# Shaping an antibody Fv against a DUF2187 domain-containing protein

The antibody covers a surface of the DUF2187 domain-containing protein built mainly from β-strands, with adjoining loops and a helical segment. Hydrophobic side chains lie there among charged and polar ones.

Target: MKIGKIEIKEGDKIRFMIGIRIFIGTIKQITEYNDVIVEDLLGNIIAFKPRNAKFIQLLTEEEWNRILERYNQNKK

Starting Fv: VH: EVQLLESGGRLVQPGGSLTLSCAASGFTFSNYNMSWLRQAPGKGLEWVSGITTDSKFTYYAASVKGRFTISRDNSKNTLYLQMNSLTADDTAVYYCAKFRQPGTVVDTLDYWGQGTLVTVSS VL: DIQMTQSPSTLSASVGDRVNITCRASQSISDDLAWYQQKPGKAPKFLMYKASTLHTGVPSRFSGSGSGTEFTLTISSLQPDDFATYYCQHYYIFPGTFGQGTKVEIK

Computed backbone of the complex, before any changes:
């Protein structure tokens, strides 16, 4: 799926904003009705339409690993 | 005409288990994502769980995650809810409902069943 | 989560009255709002989606308006069949959430 200048697919790690909330997770599925289905760090499932996101950002492996490290530190 | 019929609600003790069923007719069941919702006596509507057409993804409210399992059998046009570790807070009428449009869960629910009552009491 | 708040919680009205029910979202949901009607002992009945698009078979005395954060359900001339509880629901992001309900009672 293309969203402006980026292309997203199943397995991509993304950060996105809906309203004032920022979400981070892994794309589990993109449906033909343009649902982007994401699993967050807690295992919760969120689905959204790309047009409802203020931004969608692909995360590199390095960025994702930093986010995981910060998340694990806060669990302590 | 679209029809959804829940069954299996009954009185259970705290800690008990129960399976709800929802028989669907009047539409191509396998084309639609499905949901369970509930309503405690005298209270409002609460979303409980959802499932995609192919069962690839299942969704749960935080209050039931880990205790409830949604499933579907498209060959039988039936939706299920397995409920474990029940508490008094799970006492409600449970409704099955169909998402309005094929292939999306970012949508509203256009047809609901009549509901089945689950009572959790010691 | 996007919180949906309805007002009033209870409304007393007579047959023939014009009734307005308000639903507010804690953030913009565009027009991704649905309304439901529920009578005692019955399942919720879908009334409309996209804030104002009536579901098949819903009488034309029902109408909806609004976008963003504030929405209104209007019954232009209340009928005996319309005494019920009304719920709004957003579907802007999954999972969607419901308002707490507005009960329309006979005066």
């Amino acid at each position: 799926m293309k969203i402006g200048k980026i292309e997203i697919k199943e397995g991509d790690k993304i950060r996105f904003m809906i309203g004032i909330r920022i979400f981070i997770g892994t794309i589990k599925q993109i449906t033909e009705y343009n649902d982007v289905i994401v699993e967050d760090l807690l295992g919760n499932i969120i689905a959204f339409k790309p047009r409802n996101a203020k931004f969608i950002q692909l995360l590199t492996e390095e960025e994702w690993n930093r986010i995981l490290e910060r998340y694990n530190q806060n669990k302590k | 005409e679209v029809q959804l019929l829940e069954s299996g609600g009954r009185l259970v003790q705290p800690g008990g288990s129960l399976t709800l069923s929802c028989a669907a007719s009047g539409f191509t069941f396998s084309n639609y994502n499905m949901s369970w919702l509930r309503q405690a006596p005298g209270k409002g509507l609460e979303w409980v769980s959802g499932i995609t057409t192919d069962s690839k993804f299942t969704y749960y409210a935080a209050s039931v995650k880990g205790r409830f399992t949604i499933s579907r059998d498209n060959s039988k046009n039936t939706l299920y809810l397995q409920m474990n570790s029940l508490t008094a807070d799970d006492t409600a009428v449970y409704y099955c409902a169909k998402f309005r449009q094929p292939g999306t869960v970012v949508d509203t629910l256009d047809y609901w069943g009549q509901g089945t009552l689950v009572t959790v009491s010691s | 989560d996007i919180q949906m708040t309805q007002s009033p919680s209870t409304l007393s009205a007579s047959v023939g009255d014009r009734v307005n029910i308000t639903c507010r979202a804690s953030q913009s949901i565009s027009d991704d709002l649905a309304w439901y009607q529920q009578k005692p002992g019955k399942a919720p009945k879908f009334l409309m989606y996209k804030a104002s698009t009536l579901h098949t078979g819903v009488p034309s005395r029902f109408s909806g308006s609004g976008s963003g954060t504030e929405f209104t359900l209007t019954i232009s001339s209340l009928q005996p069949d319309d005494f019920a509880t009304y719920y709004c629901q957003h579907y802007y992001i999954f999972p969607g959430t419901f308002g707490q309900g507005t009960k329309v009672e006979i005066k």

All effects on binding described here, like the structures themselves, are computed predictions and not laboratory measurements. Antibody residues carry the prefix H: (heavy) or L: (light) and are numbered sequentially along each chain; target residues have no prefix. Each mutant is made from, and compared with, the best design so far, called the parent.

## 1. H:Val106Leu/L:Asp32Tyr

H:Val106, in CDR-H3, rests against Asp35, Ala47, Phe48 and Lys49, while L:Asp32, in CDR-L1, grazes Arg51 and Asn52. The mutant ranks lower than the parent. Leucine keeps the same neighbors and tyrosine only brushes Asn52. Hydrogen bonds from H:Thr104 to Lys49 and from the L:Tyr92 backbone to Asn52 disappear, which may explain the decline.

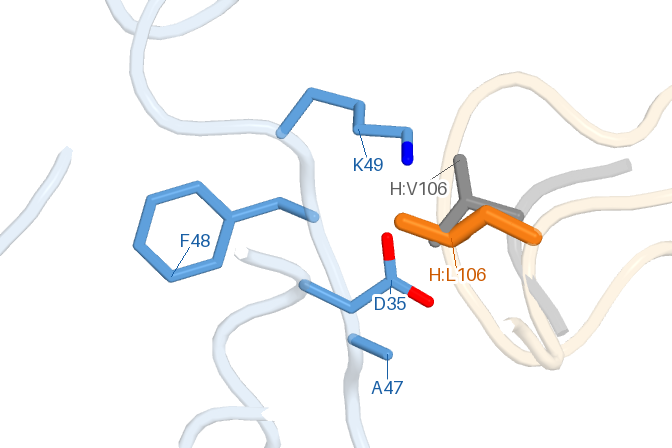
H:Val106Leu beside Asp35, Ala47, Phe48 and Lys49, with the old side chain gray, the new one orange and target residues blue. Dashes in these pictures mark polar contacts in a single prediction; the description keeps to bonds found in a majority of the models.

## 2. H:Gly103Tyr/H:Val106Tyr/L:Gln27His

The H:Gly103 backbone hydrogen-bonds to Thr31, H:Val106 occupies the patch around Phe48, and L:Gln27 skims Ile18, Gly19 and Ile20. The calculation strongly disfavors this combination and cannot place it reliably on the target. Two new rings may overcrowd CDR-H3, although there are no dependable contacts to show this.

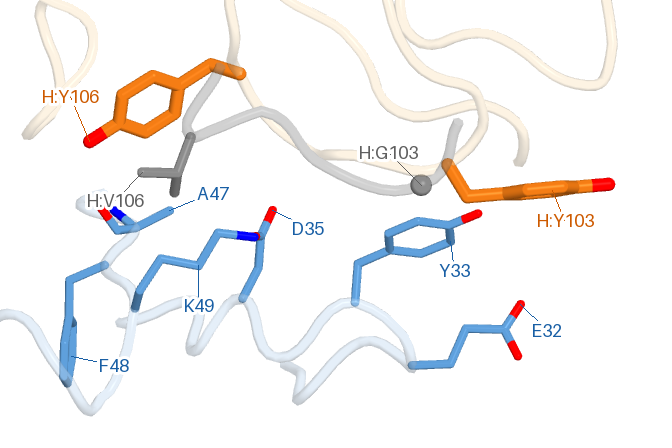
H:Val106Tyr and H:Gly103Tyr, overlaid on the parent's pose, near Tyr33, Asp35 and Phe48.

## 3. H:Gly103Tyr/H:Val106Leu/L:Phe94Ser

H:Gly103 bonds to Thr31 and H:Val106 lies beside Asp35 and Phe48. In CDR-L3, L:Phe94 leans on Ala47 and pairs with its backbone. These changes are expected to reduce affinity. Serine preserves the pairing and adds a hydrogen bond there, but H:Tyr103 loses the Thr31 bond, leucine leaves Asp35, and the salt bridge from H:Lys56 to Glu10 breaks. The losses probably outweigh the gain.

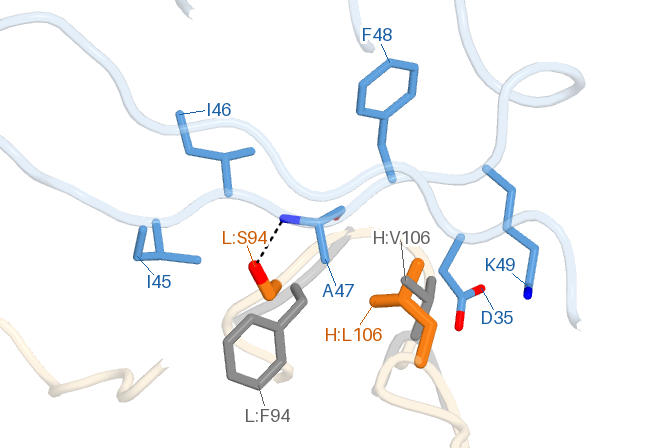
H:Val106Leu and L:Phe94Ser with Asp35 and the stretch from Ile45 to Lys49.

## 4. H:Phe57Met/H:Val105Phe

H:Phe57, in CDR-H2, lies against Lys28 and Gln29, and H:Val105 bonds to Asp35 through its backbone. The pair is favored by the calculation and is carried forward. With those contacts intact, flexible methionine also reaches Ile37 and Ile45, and the new phenylalanine meets Ile37 and Ala47. Fuller burial of this hydrophobic strand surface is the likely benefit, though neither change is tested alone.

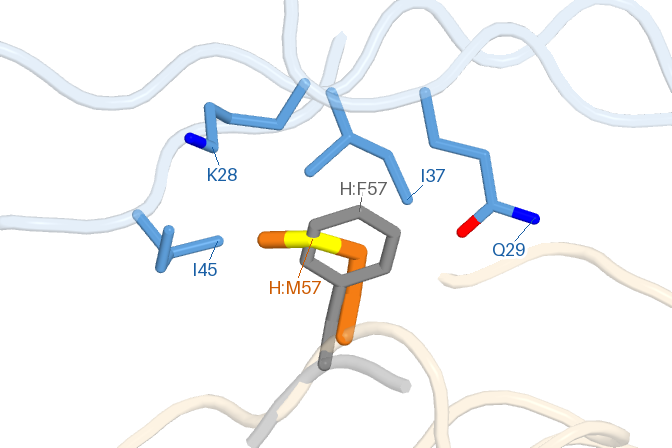
H:Phe57Met among Lys28, Gln29, Ile37 and Ile45.

## 5. H:Thr52Ser/L:Asp32Tyr

Both original residues make only glancing contact, H:Thr52 of CDR-H2 with Gln29 and Ile37, and L:Asp32 with Asn52. This mutant ranks far lower. Tyrosine settles against Asn52, but serine holds no lasting contact, H:Gly103 loses its Thr31 bond, and H:Phe105 leaves Ala47. The damage may therefore come indirectly, through a shift of CDR-H3.

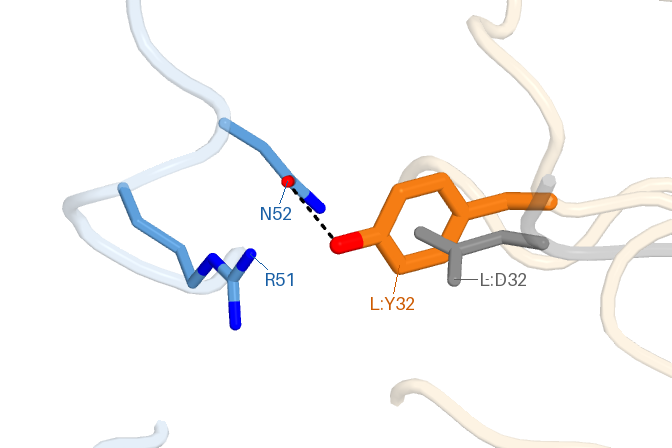
L:Asp32Tyr next to Arg51 and Asn52.

## 6. H:Thr104Ser/H:Val106Leu/L:Asp32Tyr

H:Thr104 touches Tyr33 and hydrogen-bonds to Asp35 and Lys49. H:Val106 contacts Ala47, Phe48 and Lys49, and L:Asp32 grazes Asn52. Together the changes are expected to enhance affinity, and the mutant becomes the parent.

Serine keeps only the Tyr33 contact, but leucine adds Asp35, and L:Tyr32 lies along Lys49 while hydrogen-bonding to Arg51. Elsewhere, H:Thr58 pairs backbones with Ile45, H:Tyr59 meets Asn44, and the H:Tyr60 backbone bonds to Asn44. The same leucine and tyrosine rank lower in mutant 1, so their value apparently depends on H:Ser104, the changes inherited from mutant 4, or both.

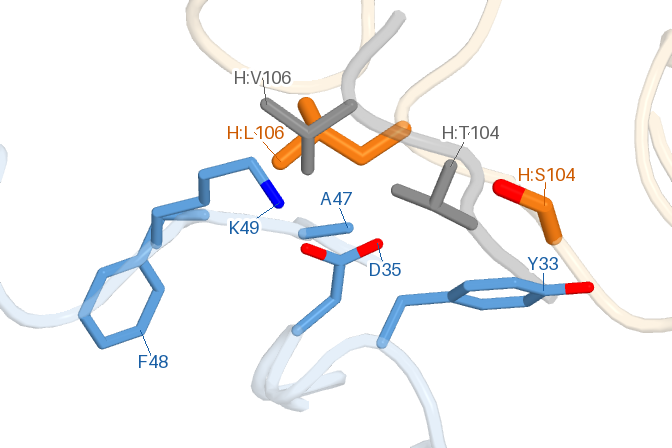
H:Val106Leu and H:Thr104Ser with Tyr33, Asp35, Ala47, Phe48 and Lys49.

## 7. H:Gln101Tyr/H:Phe105Trp/L:Tyr92Asn

H:Gln101 contacts Tyr33 and H:Phe105 contacts Ile45. L:Tyr92 covers Ile18 and Asn52, bonding to the latter's backbone. The calculation disfavors the mutant. H:Tyr101 stays on Tyr33 and tryptophan moves to Ile37, but the short asparagine scarcely reaches the target. Lost coverage of Ile18 and lost pairing between H:Thr58 and Ile45 are plausible causes.

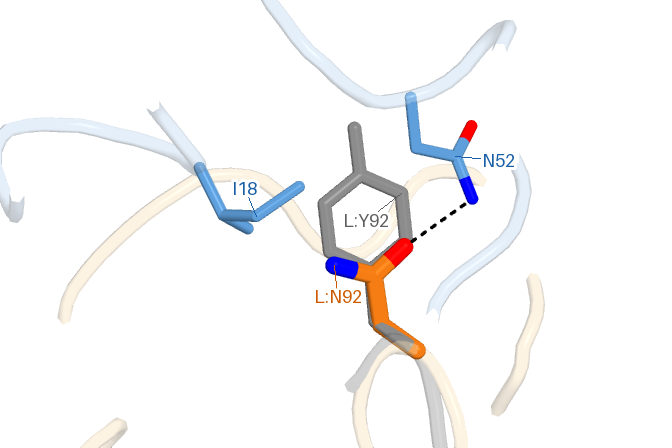
L:Tyr92Asn beside Ile18 and Asn52.

## 8. H:Pro102Tyr/L:Phe94Met

The H:Pro102 backbone bonds to Tyr33, while L:Phe94 touches Ile45 and pairs with Ala47. A large reduction in affinity is expected, and no trustworthy binding geometry emerges. Removing proline may loosen CDR-H3, and methionine may fit less well than a flat ring, but the effects cannot be separated.

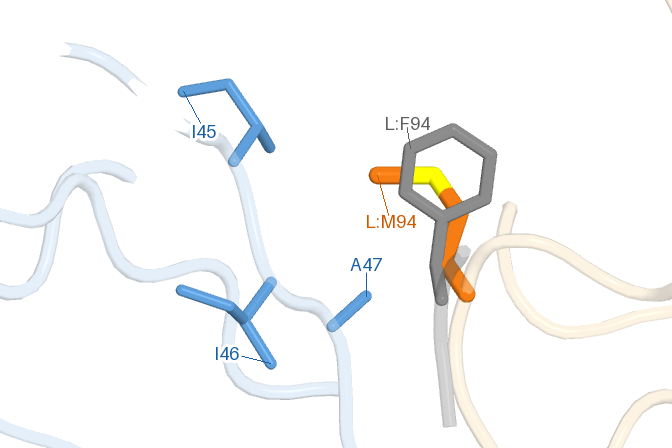
L:Phe94Met alongside Ile45, Ile46 and Ala47.

## 9. H:Tyr59Phe/H:Phe105Asn/L:Gln27Arg

H:Tyr59 rests on Asn44, H:Phe105 rests on Ile45, and L:Gln27 brushes the loop around Gly19. The mutant ranks far below the parent, and its placement is uncertain. Polar asparagine would suit the isoleucine surface poorly, although either accompanying change could contribute.

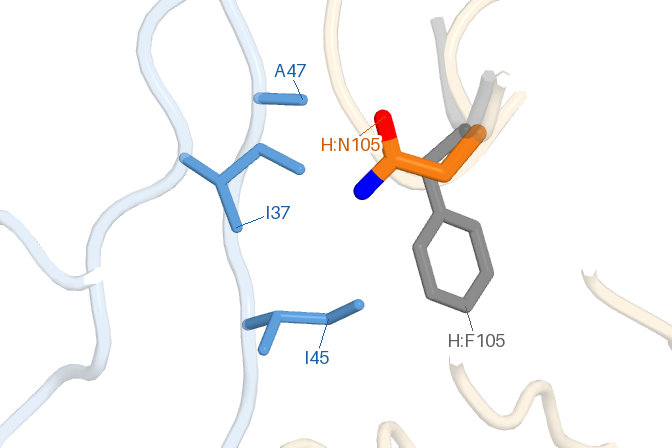
H:Phe105Asn, overlaid on the parent's pose, with Ile37, Ile45 and Ala47.

## 10. H:Met57Leu/H:Gln101Glu/L:Phe94Leu

H:Met57 spans Lys28, Ile37 and Ile45, H:Gln101 touches Tyr33, and L:Phe94 covers Ile45 and Ala47. This set is heavily disfavored by the calculation. Glutamate retains Tyr33, but neither leucine reaches Ile45, and H:Thr58, H:Tyr59 and H:Tyr60 lose their contacts with Ile45 or Asn44. Hydrophobicity alone seems insufficient here without the appropriate reach and shape.

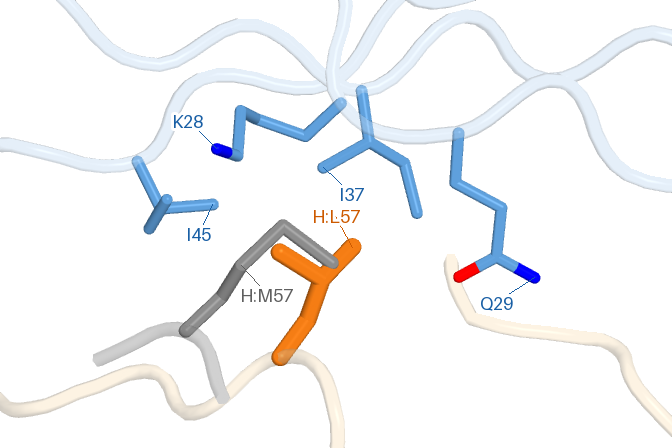
H:Met57Leu among Lys28, Gln29, Ile37 and Ile45.

## 11. H:Gly103Asp/H:Phe105Ile

In the parent, H:Gly103 lightly touches Thr31 and H:Phe105 sits against Ile45. The changes are expected to reduce affinity sharply, and the complex cannot be modelled with confidence. Aspartate restricts the backbone and could bring negative charge near Glu32, while isoleucine may fall short of the surface the ring covers.

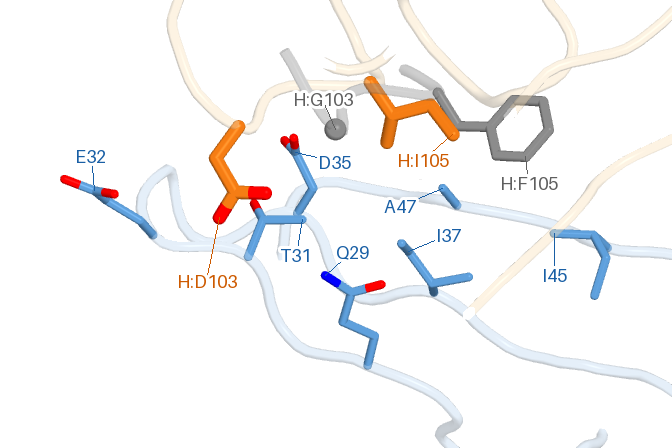
H:Phe105Ile and H:Gly103Asp near Thr31, Glu32, Ile37 and Ile45.

## 12. H:Tyr59Leu/H:Leu106Phe

H:Tyr59 contacts Asn44, and H:Leu106 fills the patch formed by Asp35, Ala47, Phe48 and Lys49. The mutant ranks much lower. With no reliable arrangement predicted, contacts cannot show whether the lost ring or the added one is responsible.

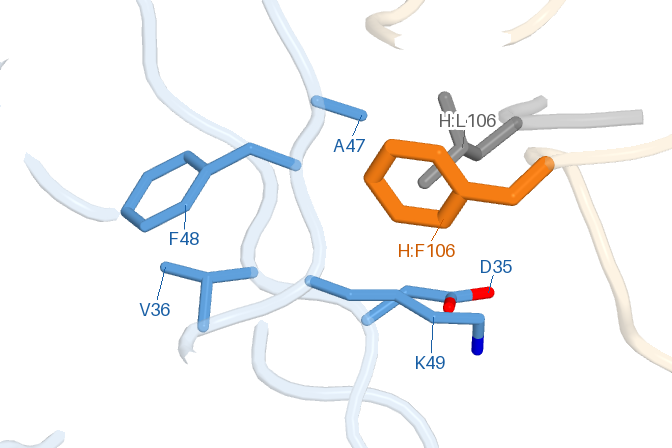
H:Leu106Phe with Asp35, Val36, Ala47, Phe48 and Lys49.

## 13. H:Ser104Arg/L:Tyr92His

H:Ser104 touches Tyr33, and L:Tyr92 engages Ile18 and Asn52. The calculation strongly disfavors the pair. Arginine keeps Tyr33 but brings its positive charge close to Lys49, while histidine gives up Ile18 and the bond to the Asn52 backbone. The H:Thr58 pairing also disappears. Repulsion and lost contacts probably act together.

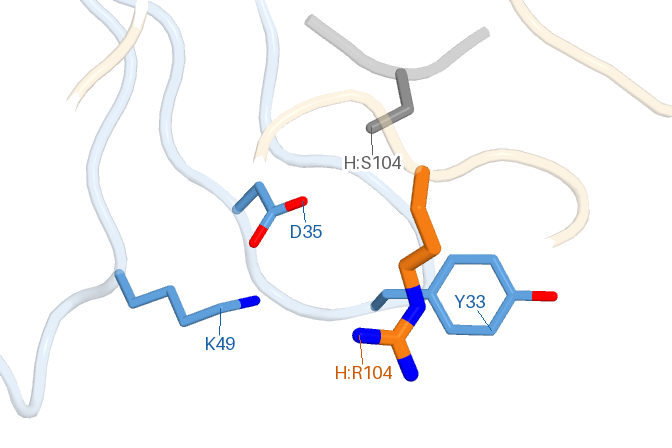
H:Ser104Arg beside Tyr33, Asp35 and Lys49.

## 14. H:Thr52Ser/L:Gln27Tyr

H:Thr52 has no persistent target contact, and L:Gln27 only skims Ile18, Gly19 and Ile20. The mutant ranks higher and replaces the parent. Tyrosine lies against Gly19 and Lys54, H:Met57 regains Gln29, and H:Phe105 regains Ile37. Serine remains out of contact, so the ring is the likelier contributor, though it is not tested separately.

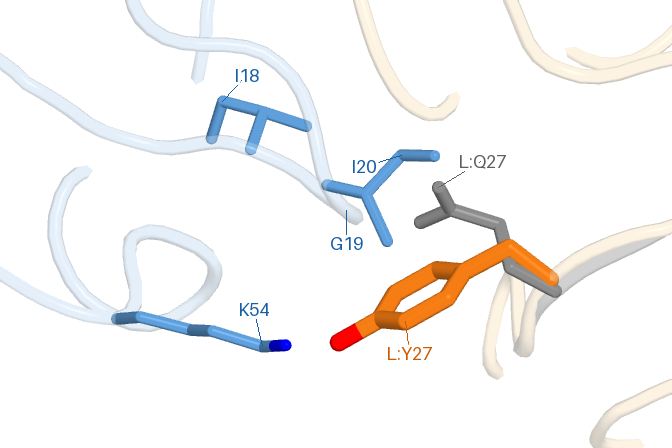
L:Gln27Tyr with Ile18, Gly19, Ile20 and Lys54.

## 15. H:Leu106Phe/L:Ile93Tyr

H:Leu106 occupies the Phe48 patch, and L:Ile93 nestles among Ile18, Phe23 and Ile46. Predicted affinity is essentially unchanged, and the parent is retained. Phenylalanine keeps leucine's partners. Tyrosine loses Ile46 and H:Phe105 loses Ile37, perhaps offset by a restored bond from the L:Tyr92 backbone to Asn52. Because H:Phe106 is tolerated here, H:Tyr59Leu becomes the stronger suspect in mutant 12, although the backgrounds differ.

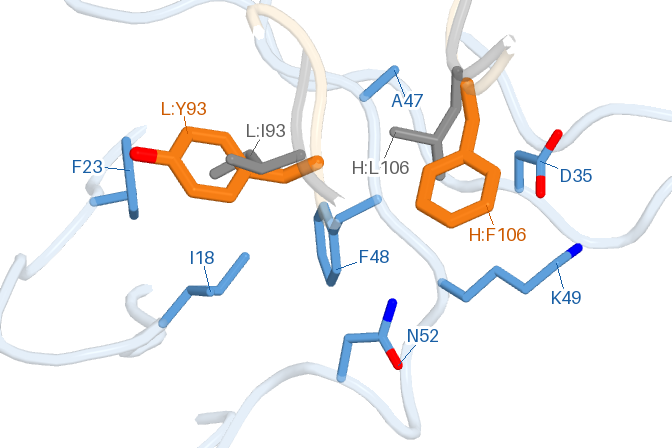
H:Leu106Phe and L:Ile93Tyr near Ile18, Phe23, Asp35, Phe48 and Asn52.

## What the target asks of a binder

Mutant 14 is the best design overall. It includes the changes from mutants 4 and 6, ranks far higher than the starting Fv, and has a confidently predicted interface.

Final Fv: VH: EVQLLESGGRLVQPGGSLTLSCAASGFTFSNYNMSWLRQAPGKGLEWVSGISTDSKMTYYAASVKGRFTISRDNSKNTLYLQMNSLTADDTAVYYCAKFRQPGSFLDTLDYWGQGTLVTVSS VL: DIQMTQSPSTLSASVGDRVNITCRASYSISDYLAWYQQKPGKAPKFLMYKASTLHTGVPSRFSGSGSGTEFTLTISSLQPDDFATYYCQHYYIFPGTFGQGTKVEIK

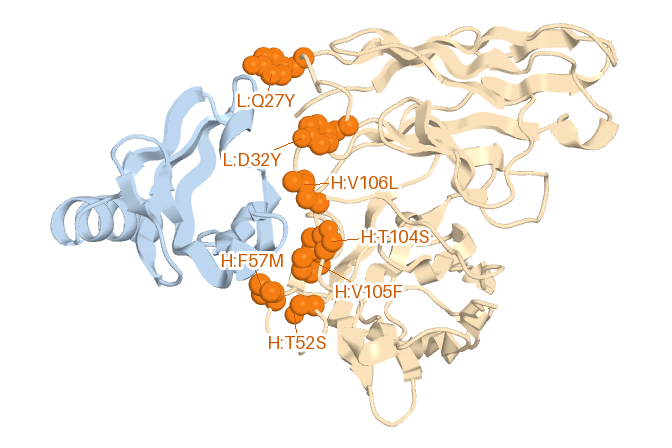
The final complex, with the target pale blue, the antibody pale orange and side chains that differ from the start as orange spheres.

The predictions favor hydrophobic coverage of the target's strands: flexible H:Met57 and aromatic H:Phe105 over Ile37 and Ile45, L:Phe94 over Ile45 and Ala47, and leucine or possibly phenylalanine at H:106 beside Phe48. Backbone pairing of H:Thr58 with Ile45 and of L:Phe94 with Ala47 supports this center, while nonpolar L:Ile93 covers Ile18, Phe23 and Ile46.

Around the center, the favored design places tyrosines where a ring can lie against polar side chains: H:Tyr59 at Asn44, L:Tyr27 at Lys54, L:Tyr32 at Lys49 and L:Tyr92 at Asn52. Near Tyr33 it keeps the compact run of H:Pro102, H:Gly103 and H:Ser104.

The calculation disfavors mutants that replace H:Gly103, bring positive charge near Lys49, shrink L:Tyr92, or remove the ring at H:59, H:105 or L:94. Since every change is made alongside others, these preferences apply most securely to the combinations in which they appear.